The target is a carrier domain-containing protein from Streptomyces.

Target sequence: MDTPQAAHDRDIAWRIGRQVRSLLAVPDALTDDELAWADLFDHGLTSKEALVLVAWLKDEFGVNVQPRVVWGDPYVAALTELVASGGNGR

Starting nanobody, numbered sequentially along the chain: QVQLQESGGGLVQAGGSLRLSCAAAGRPVSEINVGWFRQAPGKEREFVGTMLGVTGITYYADSVKGRFIISRDNAKNTVYLQMNSLKPEDTAVYYCAANPLRGLPIRRYDYWGQGTQVTVSS

Backbone model:
Amino acid sequence: MDTPQAAHDRDIAWRIGRQVRSLLAVPDALTDDELAWADLFDHGLTSKEALVLVAWLKDEFGVNVQPRVVWGDPYVAALTELVASGGNGR
Amino acid sequence: QVQLQESGGGLVQAGGSLRLSCAAAGRPVSEINVGWFRQAPGKEREFVGTMLGVTGITYYADSVKGRFIISRDNAKNTVYLQMNSLKPEDTAVYYCAANPLRGLPIRRYDYWGQGTQVTVSS
């Protein structure tokens, strides 16, 4: 049984995954878990989409993520950990 | 600095179960990502699964999904790999590894245990 915090963190992952699917050409057959651990460059991530994603993360979660962070670690799982930690990056 | 030591490996018949332990020191397991990898003789090391430190979310390789379960005990500072429905192709040296989350990309693991042998007989 998930704690309230675990459910919240999974919701973050799901919301980020949905936004990524709306921005990139992600195959429908790719599950949410597979997407989360997949290199987004393999699914068409460009500088344009990285900027859109950064702006969306600020609007959606109130976290400031620099585009270079997305570019250096292009994973839904990475963004989820970053949002869950309050946006403290490297 | 993170130090890792695996235990729990051994010989088991196909269809059986084993639980591996990865005891960590130097950092709490709730602050680091811990992954499991395996390497069979003559093969490249392959990813088995991981538990992310902040969220506790787990991800698994397709070959083990549904059979292997990663969990952790924060009080013992230990991550577990429960391996069920074992097959001869699961035979390998199993390693735990850590990403300390201090500037490393999420799929990079810089700290490694020494490994524990798992042998699944038919």
């Amino acid at each position: 049984m998930d704690t309230p915090q675990a459910a919240h963190d999974r919701d973050i992952a799901w919301r980020i995954g949905r936004q990524v699917r709306s921005l990139l050409a992600v195959p429908d057959a790719l599950t949410d878990d597979e997407l989360a651990w997949a290199d987004l460059f393999d699914h068409g991530l460009t500088s344009k989409e990285a900027l859109v994603l950064v702006a969306w993360l600020k609007d959606e979660f109130g976290v400031n993520v620099q585009p270079r962070v997305v570019w250096g670690d292009p994973y839904v799982a990475a963004l989820t950990e970053l949002v869950a930690s309050g946006g403290n990056g490297r | 600095q993170v130090q890792l030591q695996e235990s729990g490996g051994g010989l088991v018949q196909a269809g059986g179960s084993l639980r591996l332990s990865c005891a960590a020191a130097g950092r709490p397991v709730s602050e680091i990502n811990v992954g499991w990898f395996r390497q069979a003789p003559g093969k490249e090391r392959e990813f088995v699964g991981t538990m992310l430190g902040v969220t506790g979310i787990t991800y698994y390789a397709d070959s083990v999904k549904g059979r292997f379960i990663i969990s952790r005990d924060n009080a013992k500072n230990t991550v577990y790999l429960q391996m069920n429905s074992l097959k001869p192709e699961d035979t390998a040296v199993y390693y735990c590894a850590a990403n300390p989350l201090r500037g490393l990309p999420i799929r990079r693991y810089d700290y490694w245990g020494q490994g524990t042998q798992v042998t699944v007989s038919s």

All structures and binding effects described here were predicted by computation, and none should be taken as an experimental result.

## Design 1: L104K and P105K

Replacing two CDR3 residues, L104K and P105K, was predicted to weaken binding. Lys104, like the original leucine, only grazed the target's Asp73. Lys105 went further than proline had, packing against Asp73 and hydrogen-bonding to the backbone of the target's Gly72. These gains did not explain the result. The starting nanobody remained the parent sequence.

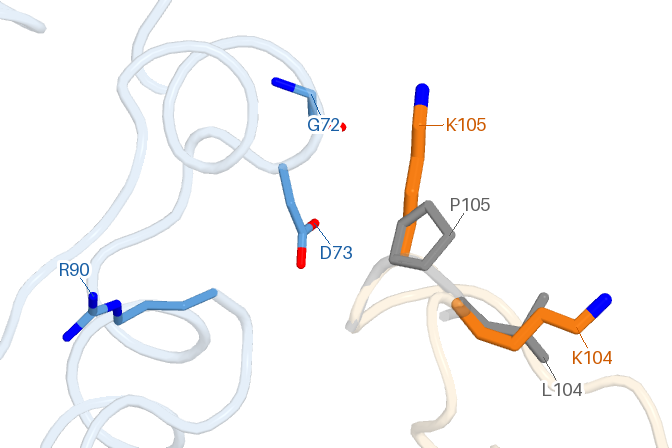
L104K and P105K near the target's Gly72, Asp73 and Arg90, with old side chains gray, new ones orange and target residues blue. Dashes in these pictures mark polar contacts in a single prediction; some don't hold up in repeat predictions, and the text doesn't count them.

## Design 2: T55N and R107Y

T55N with R107Y was far inferior by the score, and no reliable pose emerged. In the parent sequence, CDR2's Thr55 packed against the target's Asp9 and Glu81, hydrogen-bonding to the latter. CDR3's Arg107 lay against the target's Trp37 and Tyr75 and hydrogen-bonded to the Trp37 backbone. Either replacement could have disturbed an anchor.

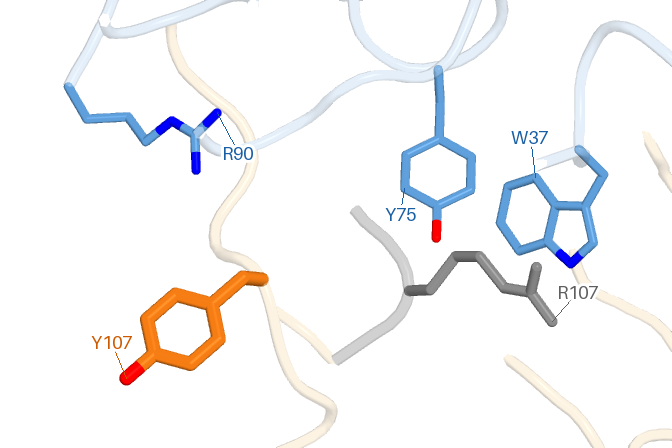
R107Y overlaid on the parent pose, beside the target's Trp37, Tyr75 and Arg90.

## Design 3: G103Y and P105W

The CDR3 replacements G103Y and P105W made a much poorer predicted binder, with no dependable placement. Gly103 had only brushed the target's Arg90, and Pro105 its Gly72 and Asp73. Glycine and proline both shape the backbone, so large aromatics may have distorted the loop.

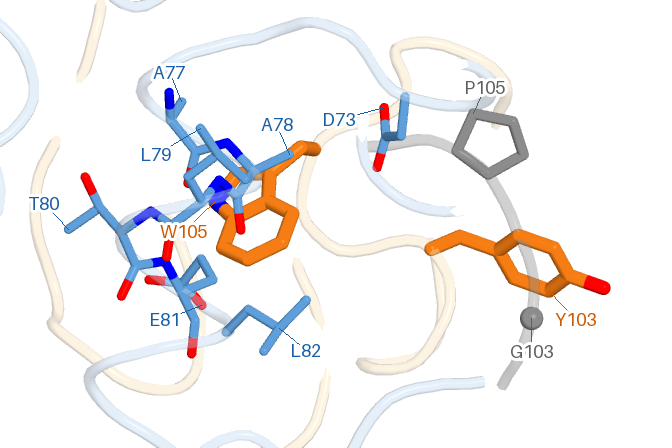
G103Y and P105W overlaid on the parent pose, near the target's Asp73 and Ala77 through Leu82.

## Design 4: P105D and R107I

With P105D and R107I, the modelled interface deteriorated sharply. Asp105 formed a backbone hydrogen bond to the target's Asp73, although this brought acidic residues together. Ile107 kept none of arginine's hold on the target's Trp37 and Tyr75. The pose shifted: CDR2 gained contacts around the target's Ala77, Thr80 and Glu81, while framework residue Phe47 left Trp37.

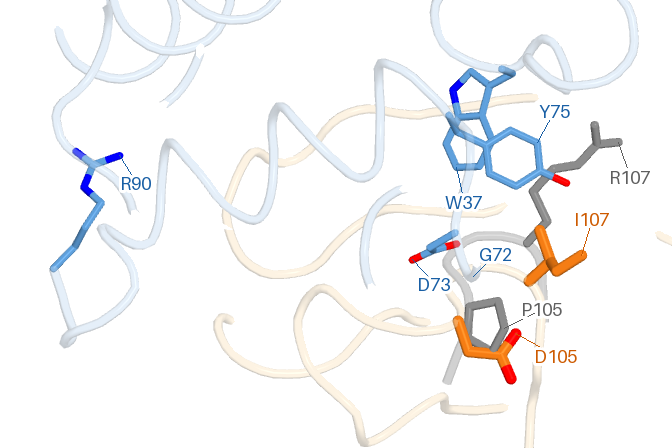
P105D and R107I with the target's Trp37, Gly72, Asp73 and Tyr75.

## Design 5: G103L and R107G

G103L and R107G were predicted to weaken binding greatly, leaving the pose uncertain. Glycine removed the side chain that had rested on the target's Trp37 and Tyr75, while leucine added bulk at position 103. Lost packing or an altered loop could have been responsible.

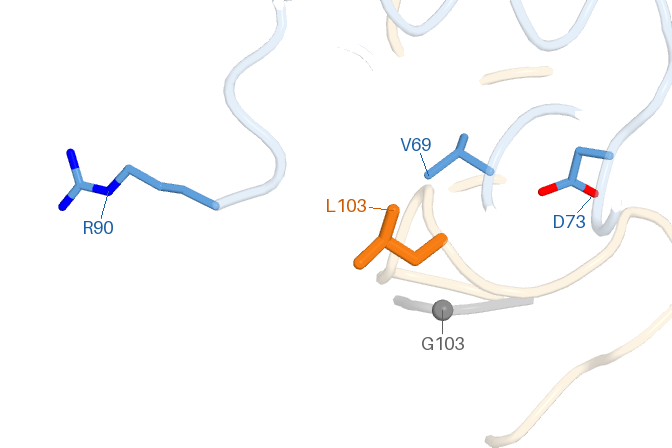
G103L near the target's Val69, Asp73 and Arg90.

## Design 6: T55K and L104D

The design carrying T55K and L104D was far inferior by the score and could not be placed reliably. Lysine might seem suited to the target's acidic Asp9 and Glu81, but it cannot reproduce threonine's short, branched shape. Aspartate at 104 may also have been repelled by the target's Asp73.

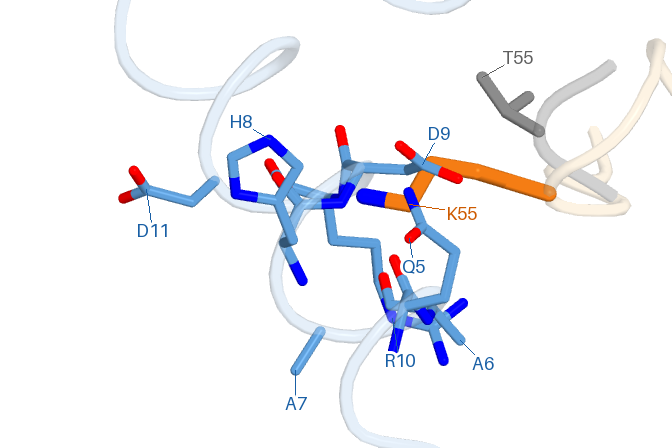
T55K overlaid on the parent pose, beside the target's Gln5 through Asp11.

## Design 7: G53K and I106R

G53K and I106R gave a much poorer predicted binder without a trustworthy pose. CDR2's Gly53 had merely grazed the target's Glu81. CDR3's Ile106, however, had nestled among the target's Trp37, Asp73, Tyr75, Ala77 and Ala78, with a backbone hydrogen bond to Asp73. This largely nonpolar site probably suited a long, charged arginine poorly.

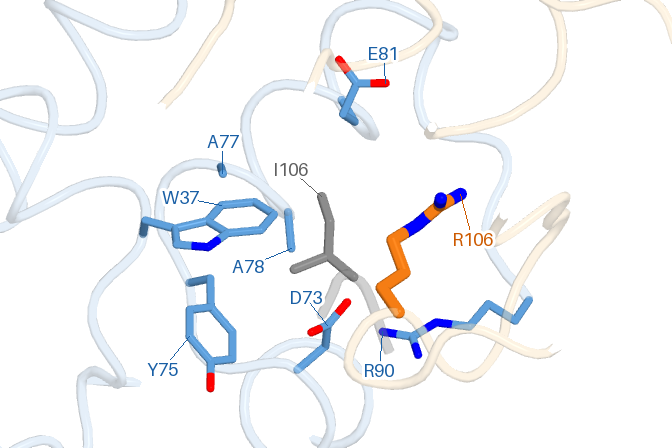
I106R overlaid on the parent pose, among the target's Trp37, Asp73, Tyr75, Ala77 and Ala78.

## Design 8: L104D and R107Y

Combining L104D and R107Y made the modelled interface deteriorate severely, and its geometry was unresolved. Aspartate again introduced negative charge near the target's Asp73, and a rigid ring replaced the flexible arginine that reached the target's Trp37 backbone. Neither had been tested alone, so their effects remained entangled.

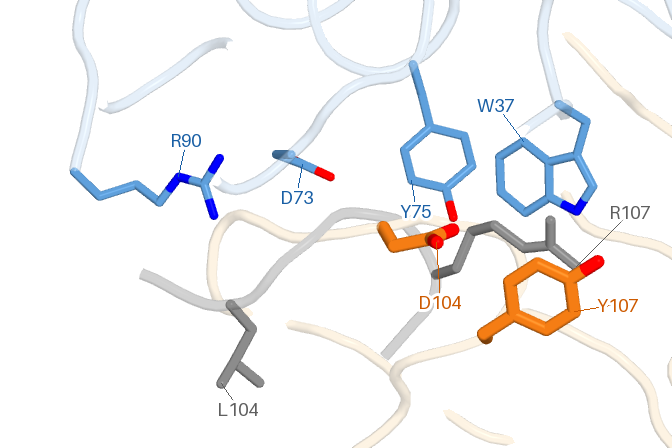
L104D and R107Y overlaid on the parent pose, near the target's Trp37, Asp73 and Tyr75.

## Design 9: I106L and R107N

I106L with R107N was predicted to weaken binding substantially, and no convincing pose was found. Leucine is as hydrophobic as isoleucine but branches differently, which could matter between the target's Trp37 and Ala78. Asparagine can donate hydrogen bonds but may have been too short to substitute for arginine.

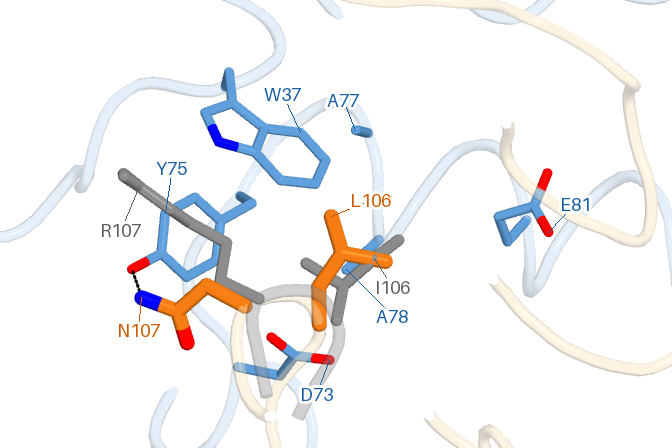
I106L and R107N with the target's Trp37, Asp73, Tyr75, Ala77 and Ala78.

## Design 10: L104H and R107W

L104H and R107W produced a design inferior by the score. His104 stayed marginal to the target's Asp73. Trp107 preserved packing on the target's Trp37 and Tyr75 but lacked arginine's hydrogen bond to the Trp37 backbone. The binder's Phe47 and Tyr59 also lost contacts, although Leu52 and Thr55 gained some. Packing at 107 was perhaps insufficient without the hydrogen bond.

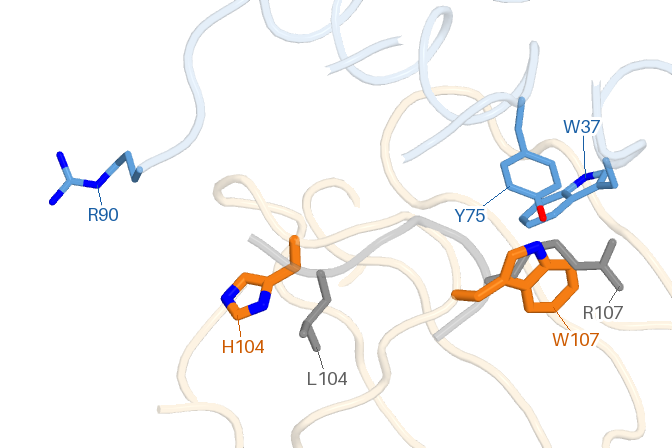
L104H and R107W with the target's Trp37, Tyr75 and Arg90.

## Design 11: R107L and Y109G

R107L and Y109G yielded a far poorer predicted binder whose placement was unreliable. Leucine's side chain could not hydrogen-bond to the target's Trp37 backbone. Tyr109 had touched Trp37 only lightly, but its ring may have helped support CDR3.

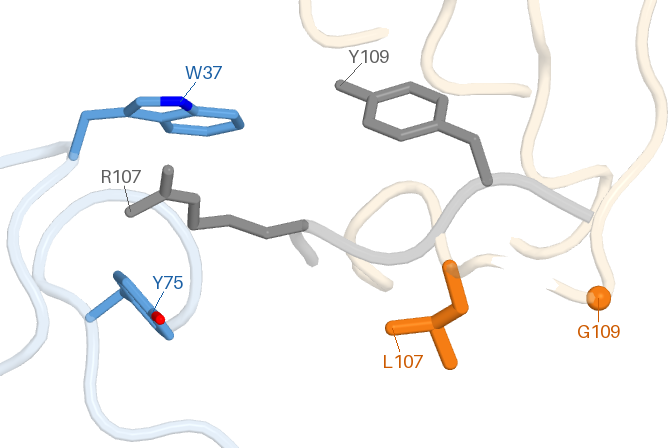
R107L and Y109G overlaid on the parent pose, near the target's Trp37 and Tyr75.

## Design 12: T55K and Y59K

After T55K and Y59K, both in CDR2, the modelled interface deteriorated greatly and no pose could be trusted. Tyr59 had spread across the target's Asp33, Ala36, Trp37 and Ala77. Lysine offered a charge complementary to Asp33 but no broad face for the nonpolar residues, and Thr55's fit against the target's Glu81 was probably lost too.

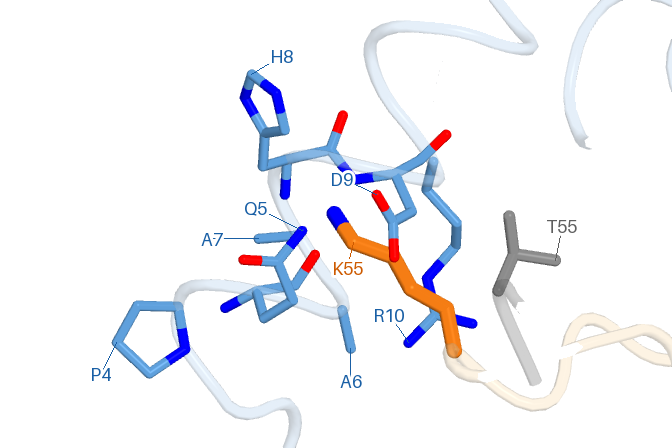
T55K overlaid on the parent pose, beside the target's Pro4 through Arg10.

## Design 13: G53P and R107K

G53P and R107K were predicted to strengthen binding. Lys107 retained arginine's packing on the target's Trp37 and Tyr75 and its hydrogen bond to the Trp37 backbone, consistent with a site that suits a long, flexible donor. Pro53, like glycine, only grazed the target's Glu81, but may have stiffened CDR2, whose Leu52 now reached the target's Ala77. Neither replacement could be credited separately. Both were carried forward as the new parent sequence.

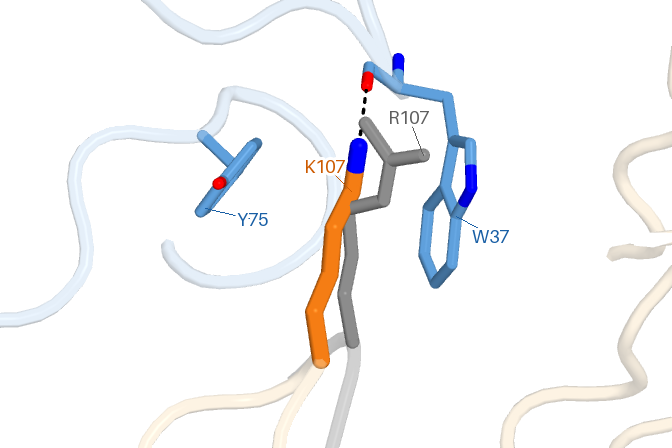
R107K beside the target's Trp37 and Tyr75.

## Design 14: T55K and I106Y

T55K with I106Y was far inferior to the new parent sequence by the score, with no credible pose. Tyrosine may have been too large for isoleucine's niche among the target's Trp37, Tyr75, Ala77 and Ala78. Lys55 had also appeared in earlier designs that lost their pose, so either replacement might have sufficed.

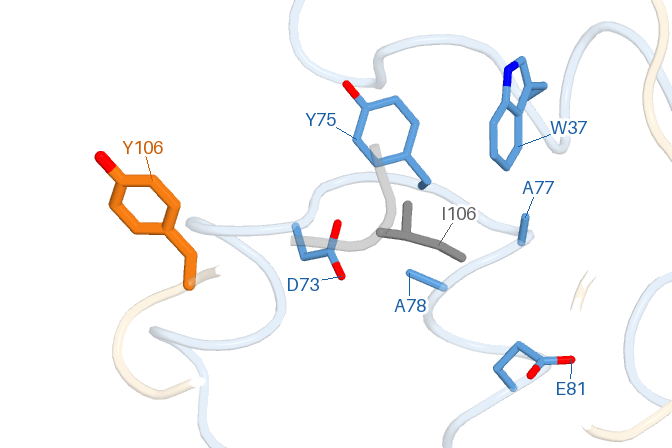
I106Y overlaid on the parent pose, among the target's Trp37, Asp73, Tyr75, Ala77 and Ala78.

## Design 15: I106L and Y109F

The conservative replacements I106L and Y109F made a much poorer predicted binder. Leu106 kept the backbone hydrogen bond to the target's Asp73 but packed only against Ala78, losing Trp37, Asp73 and Tyr75 as packing partners, along with Ala77. Phe109 made no lasting contact. Phe47 and Tyr59 lost packing, despite gains elsewhere in CDR2. The losses at 106 suggested that shape mattered beyond hydrophobicity.

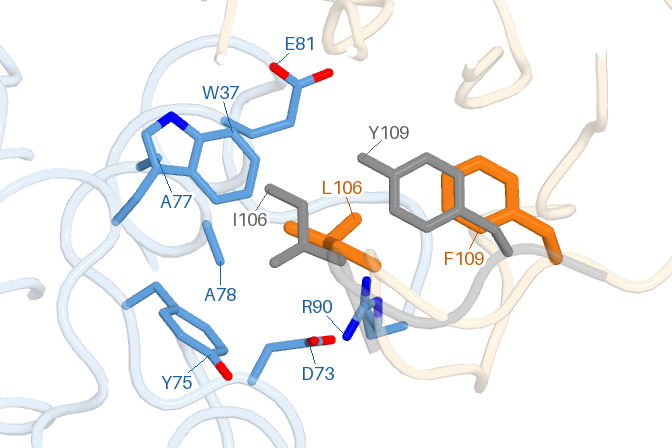
I106L and Y109F with the target's Trp37, Asp73, Tyr75, Ala77 and Ala78.

## Design 16: Y59H and R102T

With Y59H and R102T, the modelled interface deteriorated. His59 still packed on the target's Trp37 but no longer reached Asp33, Ala36 or Ala77. CDR3 position 102 made no steady contact before or after. The binder's Phe47 and Lys107 lost their packing on Trp37, while Ile57 gained it. Histidine's smaller ring plausibly covered too little of this surface.

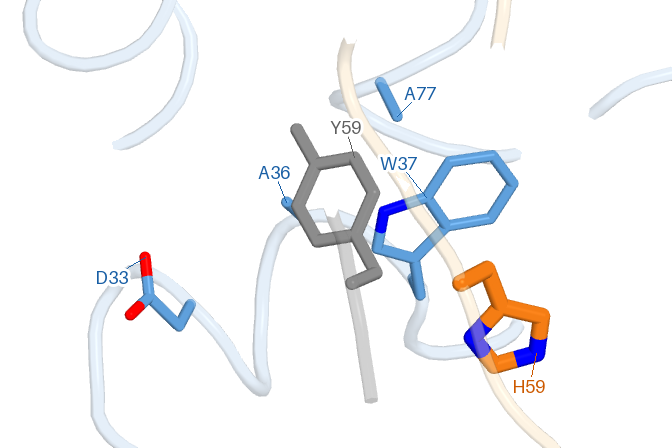
Y59H beside the target's Asp33, Ala36, Trp37 and Ala77.

## Design 17: V54Y and K107W

V54Y and K107W were predicted to weaken binding markedly. In CDR2, Tyr54 kept valine's backbone hydrogen bond to the target's Glu81 and its packing on Glu81 and Ser85, but lost Ala84. Trp107 packed on the target's Trp37 and Tyr75, hydrogen-bonding to Tyr75 instead of the Trp37 backbone. The binder's Phe47 and Thr50 both left Trp37, suggesting that the added bulk had unseated the nanobody.

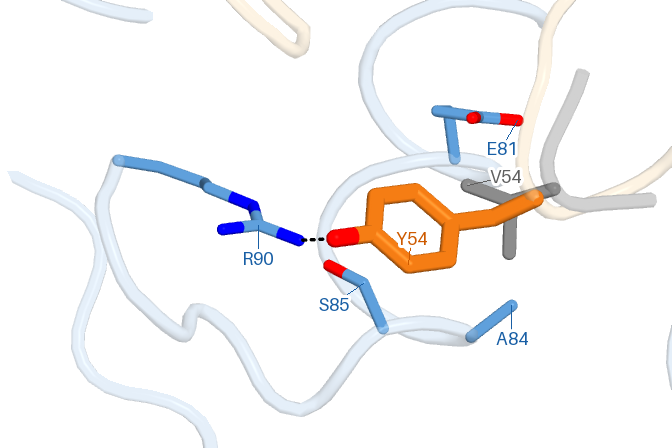
V54Y beside the target's Glu81, Ala84 and Ser85.

## Design 18: Y59I and P105H

Y59I with P105H was far inferior by the score and gave no dependable pose. Isoleucine lacked the broad ring that had spanned the target's Ala36, Trp37 and Ala77. Histidine removed proline's backbone constraint next to the binder's Ile106, which may have loosened that anchor.

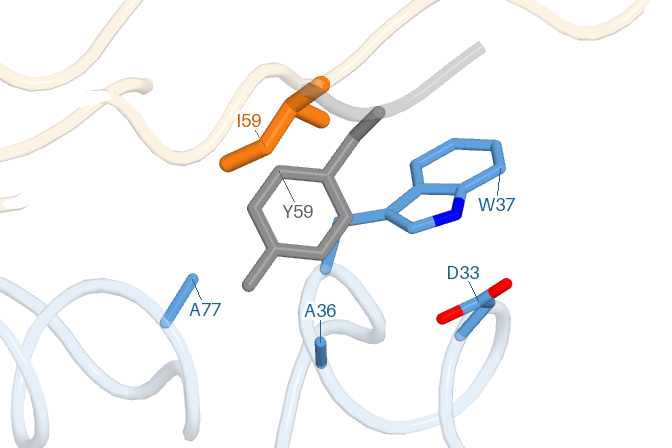
Y59I near the target's Asp33, Ala36, Trp37 and Ala77.

## Design 19: G56A and L101H

G56A and L101H gave a better predicted binder. In CDR2, Ala56 brushed the target's Glu81, where glycine had made no steady contact. In CDR3, His101 lost leucine's faint contact with the target's Arg90. These small differences did not explain the gain, though an effect on loop conformation was possible. Both replacements were kept.

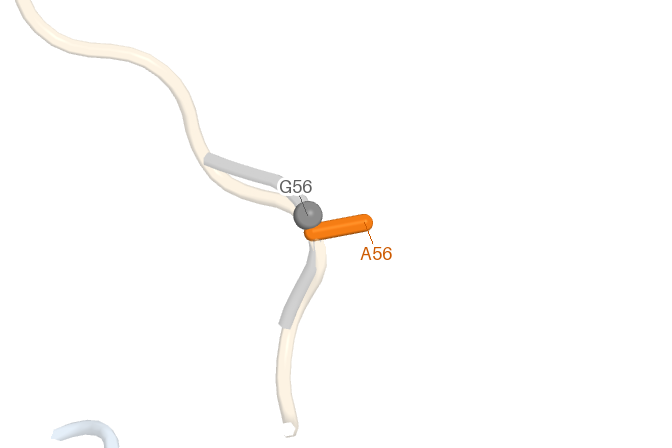
G56A, with no target residue close enough to be drawn.

## What the predictions favor

Design 19 was the best overall. It carried G53P, G56A, L101H and R107K, had a confidently modelled interface, and was far superior to the starting nanobody by the score.

Final sequence: QVQLQESGGGLVQAGGSLRLSCAAAGRPVSEINVGWFRQAPGKEREFVGTMLPVTAITYYADSVKGRFIISRDNAKNTVYLQMNSLKPEDTAVYYCAANPHRGLPIKRYDYWGQGTQVTVSS

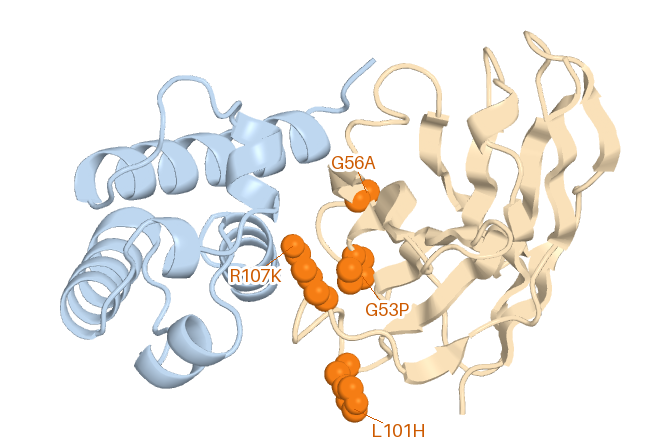
The final complex, with the target pale blue, the binder pale orange and side chains that differ from the start shown as orange spheres.

Because replacements always came in pairs, the preferences at individual positions were inferences. The target's Trp37 was the hub, contacted by the binder's Phe47, Thr50, Leu52, Tyr59, Ile106 and Lys107. The predictions favored a broad aromatic ring at 59, isoleucine's compact branched shape at 106, and lysine or arginine at 107 to combine packing with a hydrogen bond to the Trp37 backbone.

The target's Glu81 formed a second anchor, where the predictions favored a small hydrophobic valine at binder position 54 and a short, hydrogen-bonding threonine at 55. At the edges of the final model, the binder's Leu104 packed on the target's Leu82, and Lys65 formed a salt bridge with the target's Glu34, although the binder's Asp62 remained near that same negative charge.

The predictions disfavored lysine at 55, replacing Gly103, Leu104 or Pro105, reshaping Ile106, and putting short or aromatic side chains at 107. Adding positive charge near the target's acidic residues was not enough. They favored preserving the Trp37 and Glu81 anchors while making modest changes in the surrounding loops.